Side-chain swaps in a minibinder against bacterial glyoxalase

The target is a bacterial glyoxalase: MEGEIVMTRGIDHIGMTVPSIEEATAFFQEAFGAEVSYDVQRPEQEPMAGDEVEKQLGLPEGTSIIHMRLLRIGDGPTFELFELGTEPDKEPLRISDIGIHHFAFYVDNIEQASERFEAAGGSLLSPPHSLDDEEDGPHNAGVYGKTPWGSLVELIKYPDGVDYPKGSEAPRWTPPKN

The starting binder is: MDDDYRRFLELHGPDATPEQLALARLYARFYPDPRVFEAYAIEWAARDSGASREQRRRLKREIRRVEREVRRER

Predicted complex (target, then binder):
């Protein structure tokens, strides 16, 4: 033993509610090469609904889930997509809101990834630009964009690495090498 | 005169890669005011030429100054 036991091995998956799983799947496939793992809740099944489901998942009263799908994007964790039987809230979180407001995808070629993102139906908020402070490097870059349904995403690369400050307790996760 | 072409030549000259051209088109689209575009182009060129971290920080501050100036004039 290294003197400390790690009880959590990382993020297993990320949940994301989308207005249409089929449209979101197509977008993630075209923009990022996403691959479908499997569906957990299929549309031909009875919806996940009722008091116990609401309690177990923390859902507002009357909410139903009609479709769930798991995707893999590159070497990252699984995305678990949810589609509701009710009209989804069309107000994806902003950075100014409390909660999870975006996910970042590490890309090797940010210019090509930006073009691919737009061609798939995404909207960039700016051109790719330099990063700041500890993330600053001559070839490091990032950019925010929105999915067709308005969710915030980020494209990022940092081939120059990160200039970790004194006292840093962990390196950031980086994608596996090809 | 094509201001985007002139700024592009100042940034990369005639040997620009397809990636550099794509980036220049995005910058021109997002920053139509030539003062803002030029500020970004200078910072971008400094990164490509191996400018020090201090030099890059100064150029980023200049971008913010120019953006504020342009914004006030609207």
């Amino acid at each position: 033993m290294e003197g400390e036991i790690v009880m959590t091995r990382g993020i297993d998956h990320i949940g994301m509610t989308v207005p249409s799983i089929e449209e979101a799947t197509a977008f993630f496939q075209e923009a990022f090469g996403a691959e479908v793992s499997y569906d957990v809740q299929r549309p031909e099944q009875e919806p996940m609904a009722g008091d116990e489901v609401e309690k177990q998942l923390g859902l507002p009263e009357g909410t139903s889930i009609i479709h769930m799908r798991l995707l893999r994007i590159g070497d990252g964790p699984t995305f678990e997509l949810f589609e509701l039987g009710t009209e989804p809230d069309k107000e994806p979180l902003r950075i100014s809101d409390i909660g999870i407001h975006h996910f970042a995808f590490y890309v090797d070629n940010i210019e090509q990834a930006s073009e691919r993102f737009e061609a798939a139906g995404g909207s960039l908020l700016s051109p790719p630009h330099s990063l700041d402070d500890e993330e600053d490097g001559p070839h490091n870059a990032g950019v925010y964009g929105k999915t067709p349904w308005g969710s915030l995403v980020e494209l990022i690369k940092y081939p120059d690495g990160v200039d970790y400050p004194k006292g840093s307790e962990a390196p950031r996760w980086t994608p596996p090498k090809n | 005169m094509d201001d985007d072409y002139r700024r592009f030549l100042e940034l990369h000259g005639p040997d620009a890669t397809p990636e550099q051209l794509a980036l220049a088109r995005l910058y021109a689209r997002f920053y139509p005011d030539p003062r803002v575009f030029e500020a970004y182009a200078i910072e971008w060129a400094a990164r490509d030429s191996g400018a020090s971290r201090e030099q890059r920080r100064r150029l980023k501050r200049e971008i913010r100054r120019v953006e504020r100036e342009v914004r006030r004039e609207r």

All structures and binding outcomes here are computational predictions, not experimental measurements.

1. Q: The binder's Arg29 and Lys60 form salt bridges, the first with target Glu118 and the second with target Asp132 and Asp136. What do R29G and K60D do? A: The mutant scores below the starting design, which remains the running best. Neither new residue holds on to the target. Glycine has no side chain to offer, and aspartate brings negative charge toward an acidic loop, so either swap could be responsible.

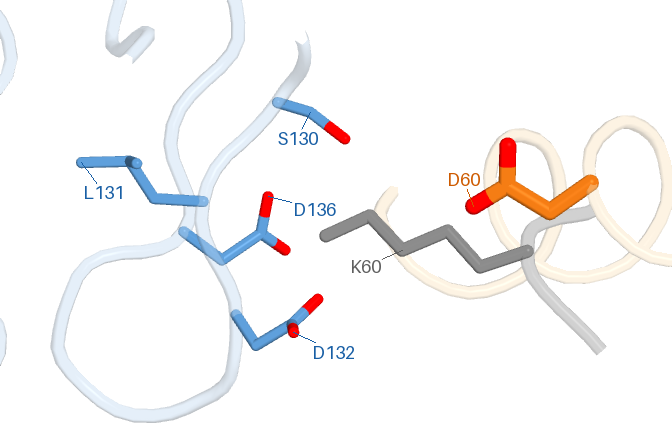
Close-up of K60D near target Ser130, Leu131, Asp132 and Asp136, with the old side chain gray, the new one orange and target residues blue. These views use one predicted model apiece and draw its polar contacts as dashes; some don't hold up in repeat predictions, and the text doesn't count them.

2. Q: Binder His12, in helix 1, makes no lasting target contact, while Leu26, in helix 2, rests against target Leu124 and Pro127. How do H12F and L26F fare? A: They are predicted to boost binding, and both enter the running best. Phe26 keeps the leucine's partners and also reaches target Ser114, Glu115 and Pro128. Its broad ring probably covers this surface more fully, though Phe12, still off the interface, may contribute indirectly.

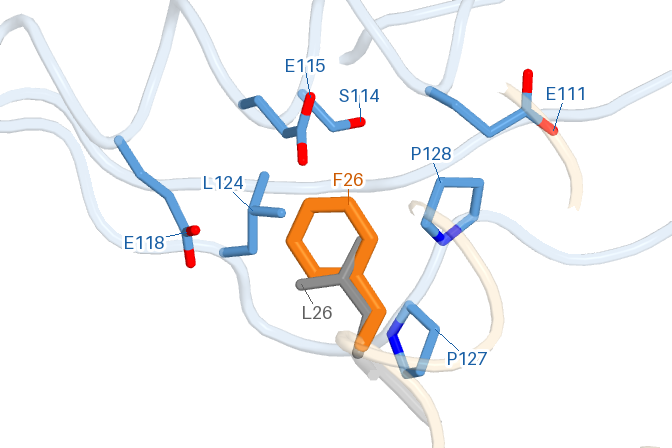
L26F with target residues including Ser114, Glu115, Leu124, Pro127 and Pro128.

3. Q: In binder helix 3, Glu43 hydrogen-bonds to target Ser130, and Arg47 lies against target Ser130 and Pro138. What follows from E43L and R47Q? A: The calculation strongly disfavors the pair, and the running best stands. The binder can no longer be placed reliably, so there are no new contacts to read. Leucine's side chain cannot hydrogen-bond and glutamine is shorter than arginine, which may leave this helix poorly anchored.

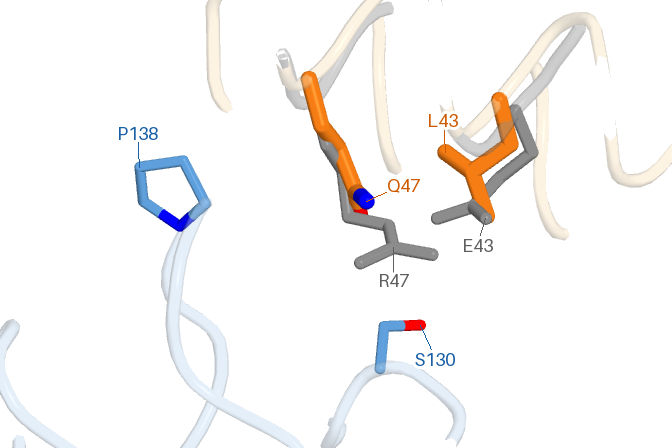
R47Q and E43L with target Ser130 and Pro138.

4. Q: Binder Ala22, in helix 2, only grazes target Glu111 and Glu115. What if A22L is combined with E43L, at the residue that bonds to target Ser130? A: This mutant is less likely to bind, by the model, and is dropped. Leu22 settles against target Glu111, Gln112 and Glu115, but Leu43 merely brushes Ser130. The lost hydrogen bond may outweigh the added packing.

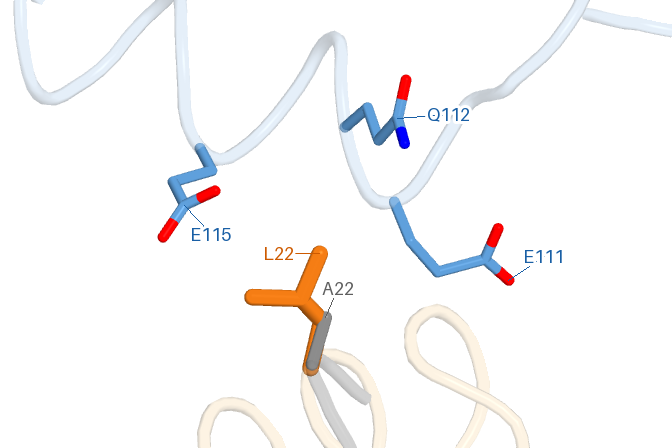
A22L with target Glu111, Gln112 and Glu115.

5. Q: Suppose A22L, at that lightly touching alanine, comes instead with Y5E, at a binder helix 1 tyrosine with no stable target contact? A: The mutant scores above the running best and replaces it. Leu22 lies against target Glu111 and Gln112, plausibly filling space that alanine leaves open, while Glu5 stays off the interface. Neither swap is tested alone, but the contrast with mutant 4 points to E43L as the liability there.

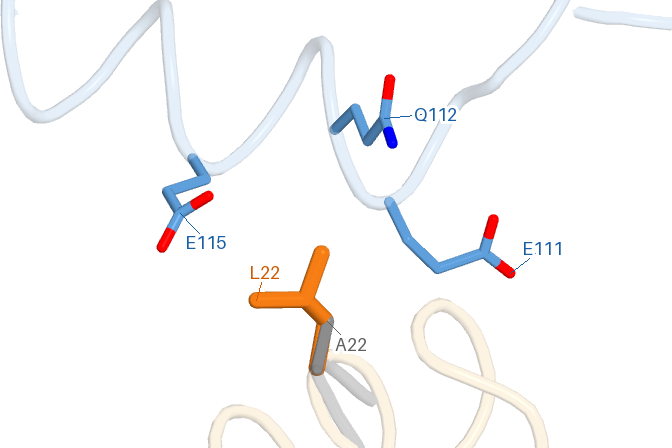
A22L beside target Glu111, Gln112 and Glu115.

6. Q: Binder Leu23 touches target Glu111 and Pro128, Arg29 pairs with target Glu118, and Lys60 binds target Ser130, Leu131 and Asp132. What comes of L23K, R29M and K60R? A: Together they are predicted to be very harmful, and none is kept. The model finds no trustworthy arrangement of the complex. A charge placed in a packing site and a lost salt bridge are both plausible causes, but the swaps cannot be separated.

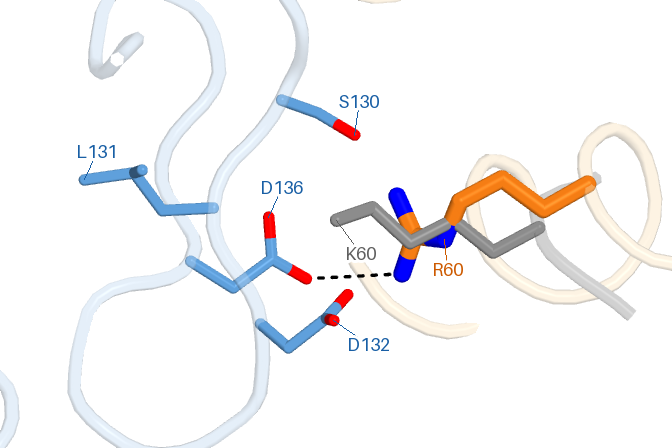
K60R with target Ser130, Leu131, Asp132 and Asp136.

7. Q: In binder helix 4, Arg56 pairs with target Asp136 and lies along target Gly137 and Pro138, while Lys60 binds the loop around target Asp132. How does R56H with K60R compare? A: It scores far below the running best and is set aside. Arg60 bridges to target Asp132 and Asp136, but His56 hardly reaches Asp136 or Pro138. Histidine, shorter and mostly uncharged, is the likelier source of the loss.

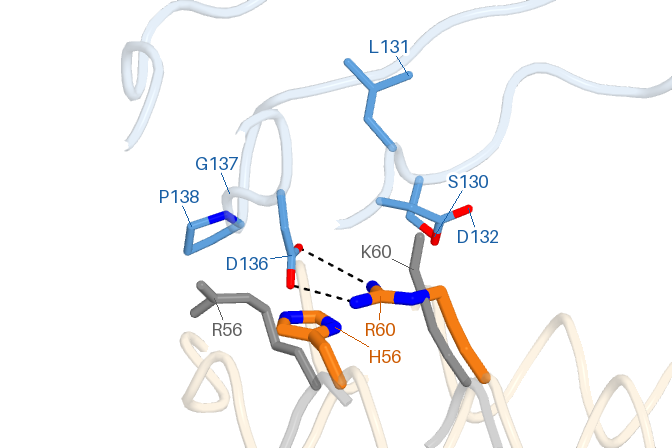
K60R and R56H with target residues including Asp132, Asp136, Gly137 and Pro138.

8. Q: Binder Phe30, in helix 2, covers the target stretch from Leu124 to Pro127, and Arg56 pairs with target Asp136. What is the effect of F30W and R56Q? A: Predicted binding diminishes sharply, so the running best is unchanged. Trp30 keeps the same partners, whereas Gln56 loses the salt bridge and only skims Asp136. As in mutant 7, position 56 seems to need a long, positive side chain, although the bulkier tryptophan may also carry a cost.

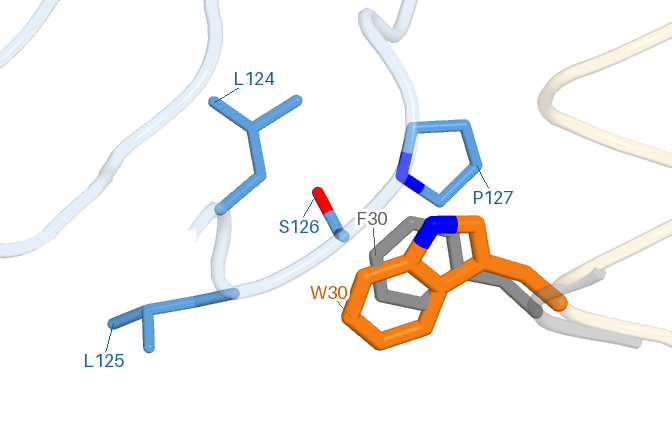
F30W with target Leu124, Leu125, Ser126 and Pro127.

9. Q: Binder Leu11 (helix 1) and Ile42 (helix 3) lack lasting target contacts, and Lys60 binds target Ser130, Leu131 and Asp132. What about L11Y, I42R and K60R? A: The calculation favors this mutant, which becomes the running best. Arg60 lies against target Ser130 and bridges to Asp132 and Asp136, while binder Arg47 gains hydrogen bonds to target Ser130 and the Asn140 backbone. Arginine's broad charged tip may suit the paired aspartates. Tyr11 and Arg42 stay off the interface but could share the credit. K60R also appears in mutants 6 and 7, which suggests that its companions cause those losses.

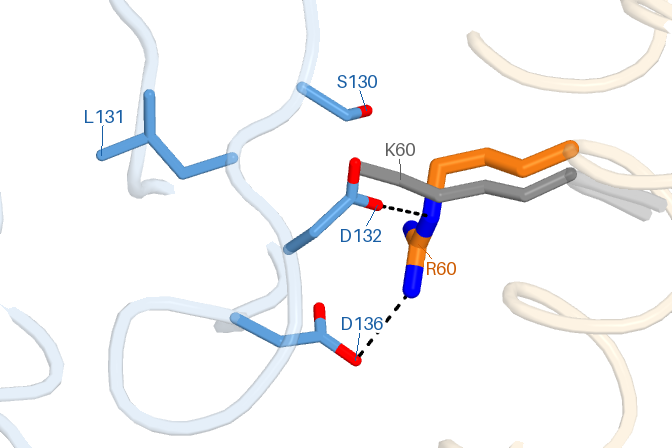
K60R among target Ser130, Leu131, Asp132 and Asp136.

10. Q: Binder Leu23 sits against target Glu111 and Pro128, while Ile63, in helix 4, has no regular target partner. Where do L23F and I63V lead? A: By the model, the mutant is much less likely to bind, and it is discarded. Neither new residue keeps a target contact, and binder Glu19 and Leu22 lose some of theirs. The ring may fit poorly where leucine sits, disturbing this end of helix 2.

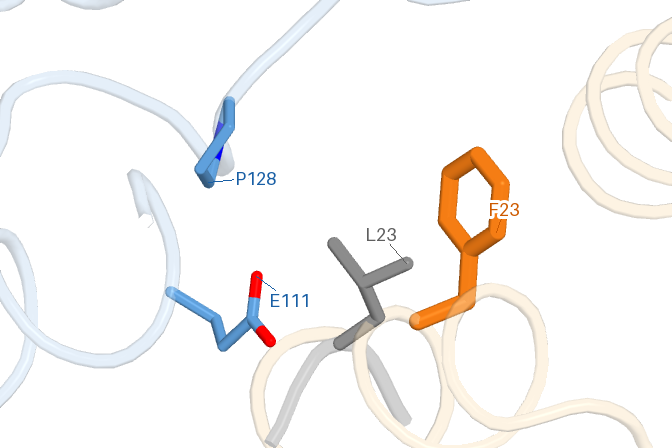
L23F with target Glu111 and Pro128.

11. Q: Binder Arg25, in helix 2, pairs with target Glu115, and Arg60 with target Asp132 and Asp136. What happens with R25Y and R60E? A: A large drop in binding is predicted, and the running best stays. Tyr25 loses touch with the target, and Glu60 sits close to both aspartates. Lost salt bridges and repulsion between like charges are the probable reasons, echoing K60D.

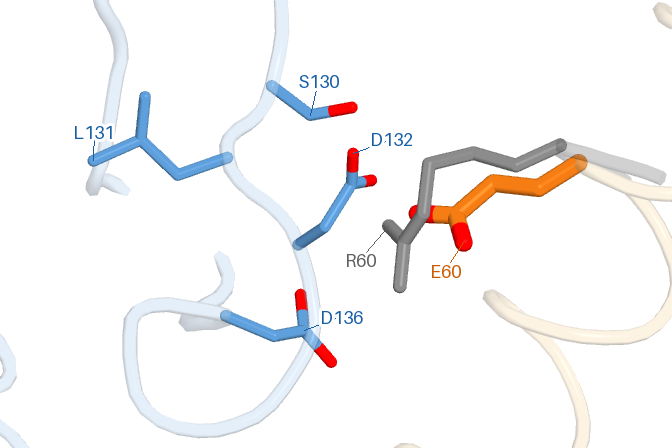
R60E with target Ser130, Leu131, Asp132 and Asp136.

12. Q: Binder Glu19 hydrogen-bonds to target Asn109 and Gln112, Phe26 covers the patch around target Leu124 and Pro127, and Arg64 grazes target Asp132. How do E19R, F26N and R64H perform? A: They are heavily disfavored by the calculation and go no further. Arg19 trades its hydrogen bonds for a salt bridge with target Glu111, Asn26 touches only Pro127, and His64 has no lasting contact. A small polar residue at 26 probably leaves the patch underfilled, though the other swaps may add to the loss.

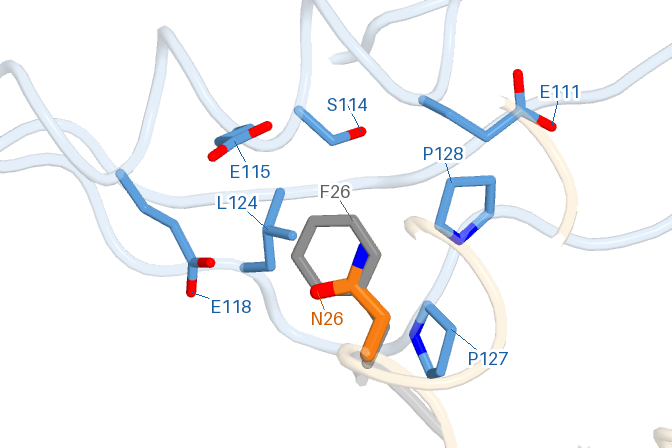
F26N with target residues including Ser114, Glu115, Leu124, Pro127 and Pro128.

13. Q: With binder Phe26 spanning that patch and Arg60 paired with the target's aspartates, what do F26L and R60F bring? A: The mutant scores well below the running best and is not kept. Leu26 falls back to target Leu124 and Pro127, and Phe60 finds no stable partner. Less coverage at 26 and the missing charge at 60 probably both matter.

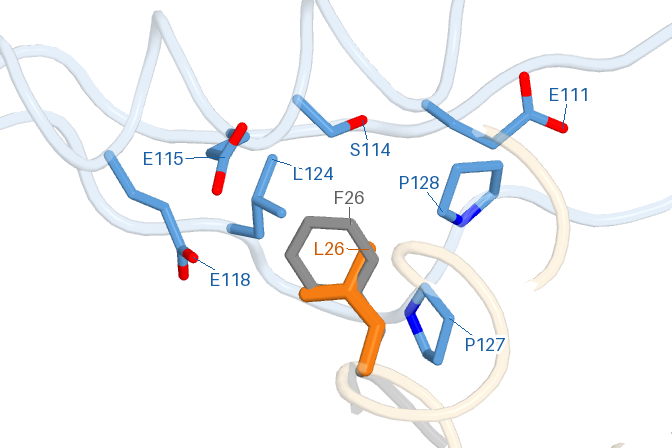
F26L with target residues including Ser114, Glu115, Leu124, Pro127 and Pro128.

14. Q: In binder helix 2, Glu19 bonds to target Asn109 and Gln112, Leu23 touches target Glu111 and Pro128, and Tyr27 lies on target Pro127 while bonding to the Pro128 backbone. What results from E19R, L23Y and Y27A? A: The set is predicted to be highly harmful and is left behind. Arg19 again pairs with Glu111, Tyr23 contacts Pro127 instead, and Ala27 scarcely meets that proline. Binder Phe26 also loses Pro128, so a weaker fit around the prolines is a reasonable explanation.

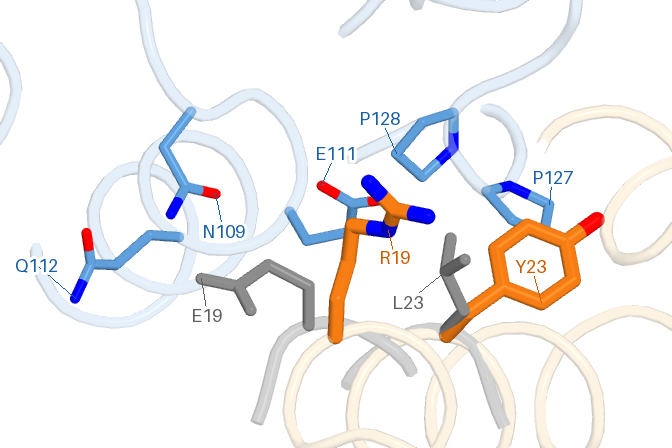
E19R and L23Y with target Asn109, Glu111, Gln112, Pro127 and Pro128.

15. Q: Binder Phe30 lies along target Leu124 to Pro127, and Arg60 bridges to target Asp132 and Asp136. What if both become tyrosine, through F30Y and R60Y? A: Binding is far less likely, by the model, and the running best holds. Tyr30 keeps most of the packing and adds hydrogen bonds to target Glu118 and the Leu124 backbone, but Tyr60 only brushes Asp132. The lost salt bridges probably dominate, leaving the value of Tyr30 unresolved.

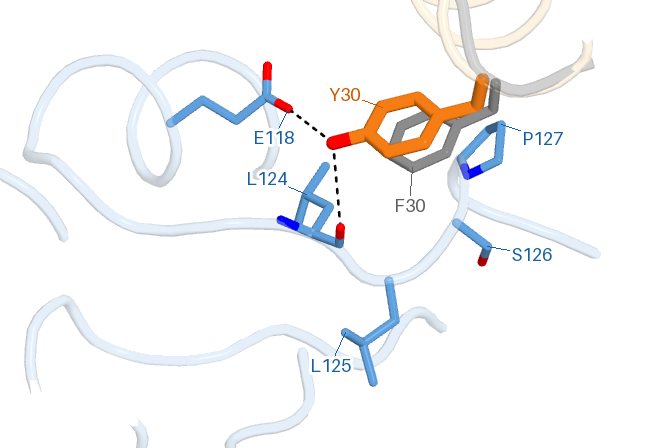
F30Y with target Glu118, Leu124, Leu125, Ser126 and Pro127.

16. Q: Binder Phe26 and Phe30 share the surface around target Leu124 and Pro127, and Arg60 pairs with the target's aspartates. How do F26A, F30M and R60K compare? A: The mutant scores below the running best and is not adopted. Ala26 makes only faint contact with Pro127, Met30 loses target Leu125, and Lys60 keeps both salt bridges. Reduced packing is the likely cost, and the retained charge may explain why the drop is smaller than in mutant 13.

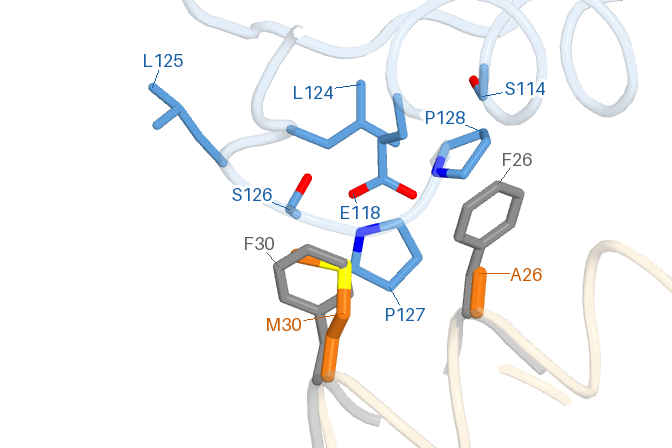
F30M and F26A with target residues including Leu124, Leu125, Ser126 and Pro127.

The overall best is mutant 9, which carries Y5E, L11Y, H12F, A22L, L26F, I42R and K60R. It scores far above the start, and its interface is modelled with confidence.

Its sequence is: MDDDERRFLEYFGPDATPEQLLLARFYARFYPDPRVFEAYAREWAARDSGASREQRRRLRREIRRVEREVRRER

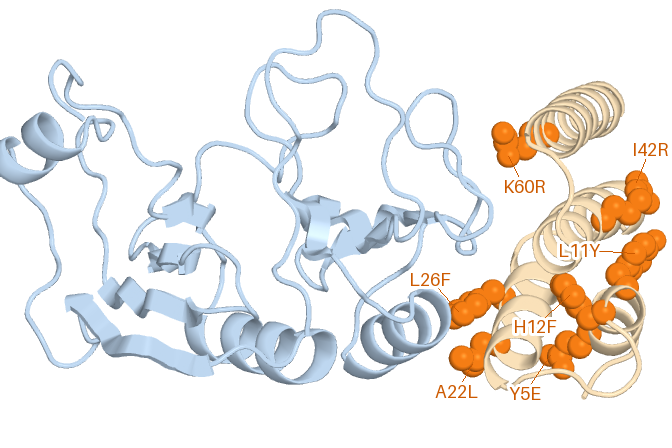
The whole final complex, with the target pale blue, the binder pale orange and side chains that differ from the start as orange spheres.

Because swaps always come in groups, preferences at single positions are inferences. The predictions favor a binder whose helix 2 covers the target from Leu124 to Pro128, with phenylalanine at 26, an aromatic ring at 30, tyrosine at 27 and leucine at 23. Beside this core, they favor Leu22 against target Glu111 and Gln112, Glu19 bonding to target Asn109 and Gln112, and Arg25 and Arg29 paired with target Glu115 and Glu118.

In helix 3, the favored designs keep Glu43 and Arg47 as hydrogen-bonding partners for target Ser130. In helix 4, they meet the target's acidic loop at Asp132 and Asp136 with long, positive side chains: arginine at 53 and 56, and arginine or possibly lysine at 60.

The predictions argue against acidic or aromatic residues at 60, shorter neutral ones at 56, leucine at 43, rings or lysine at 23, and smaller side chains at 26 or 27.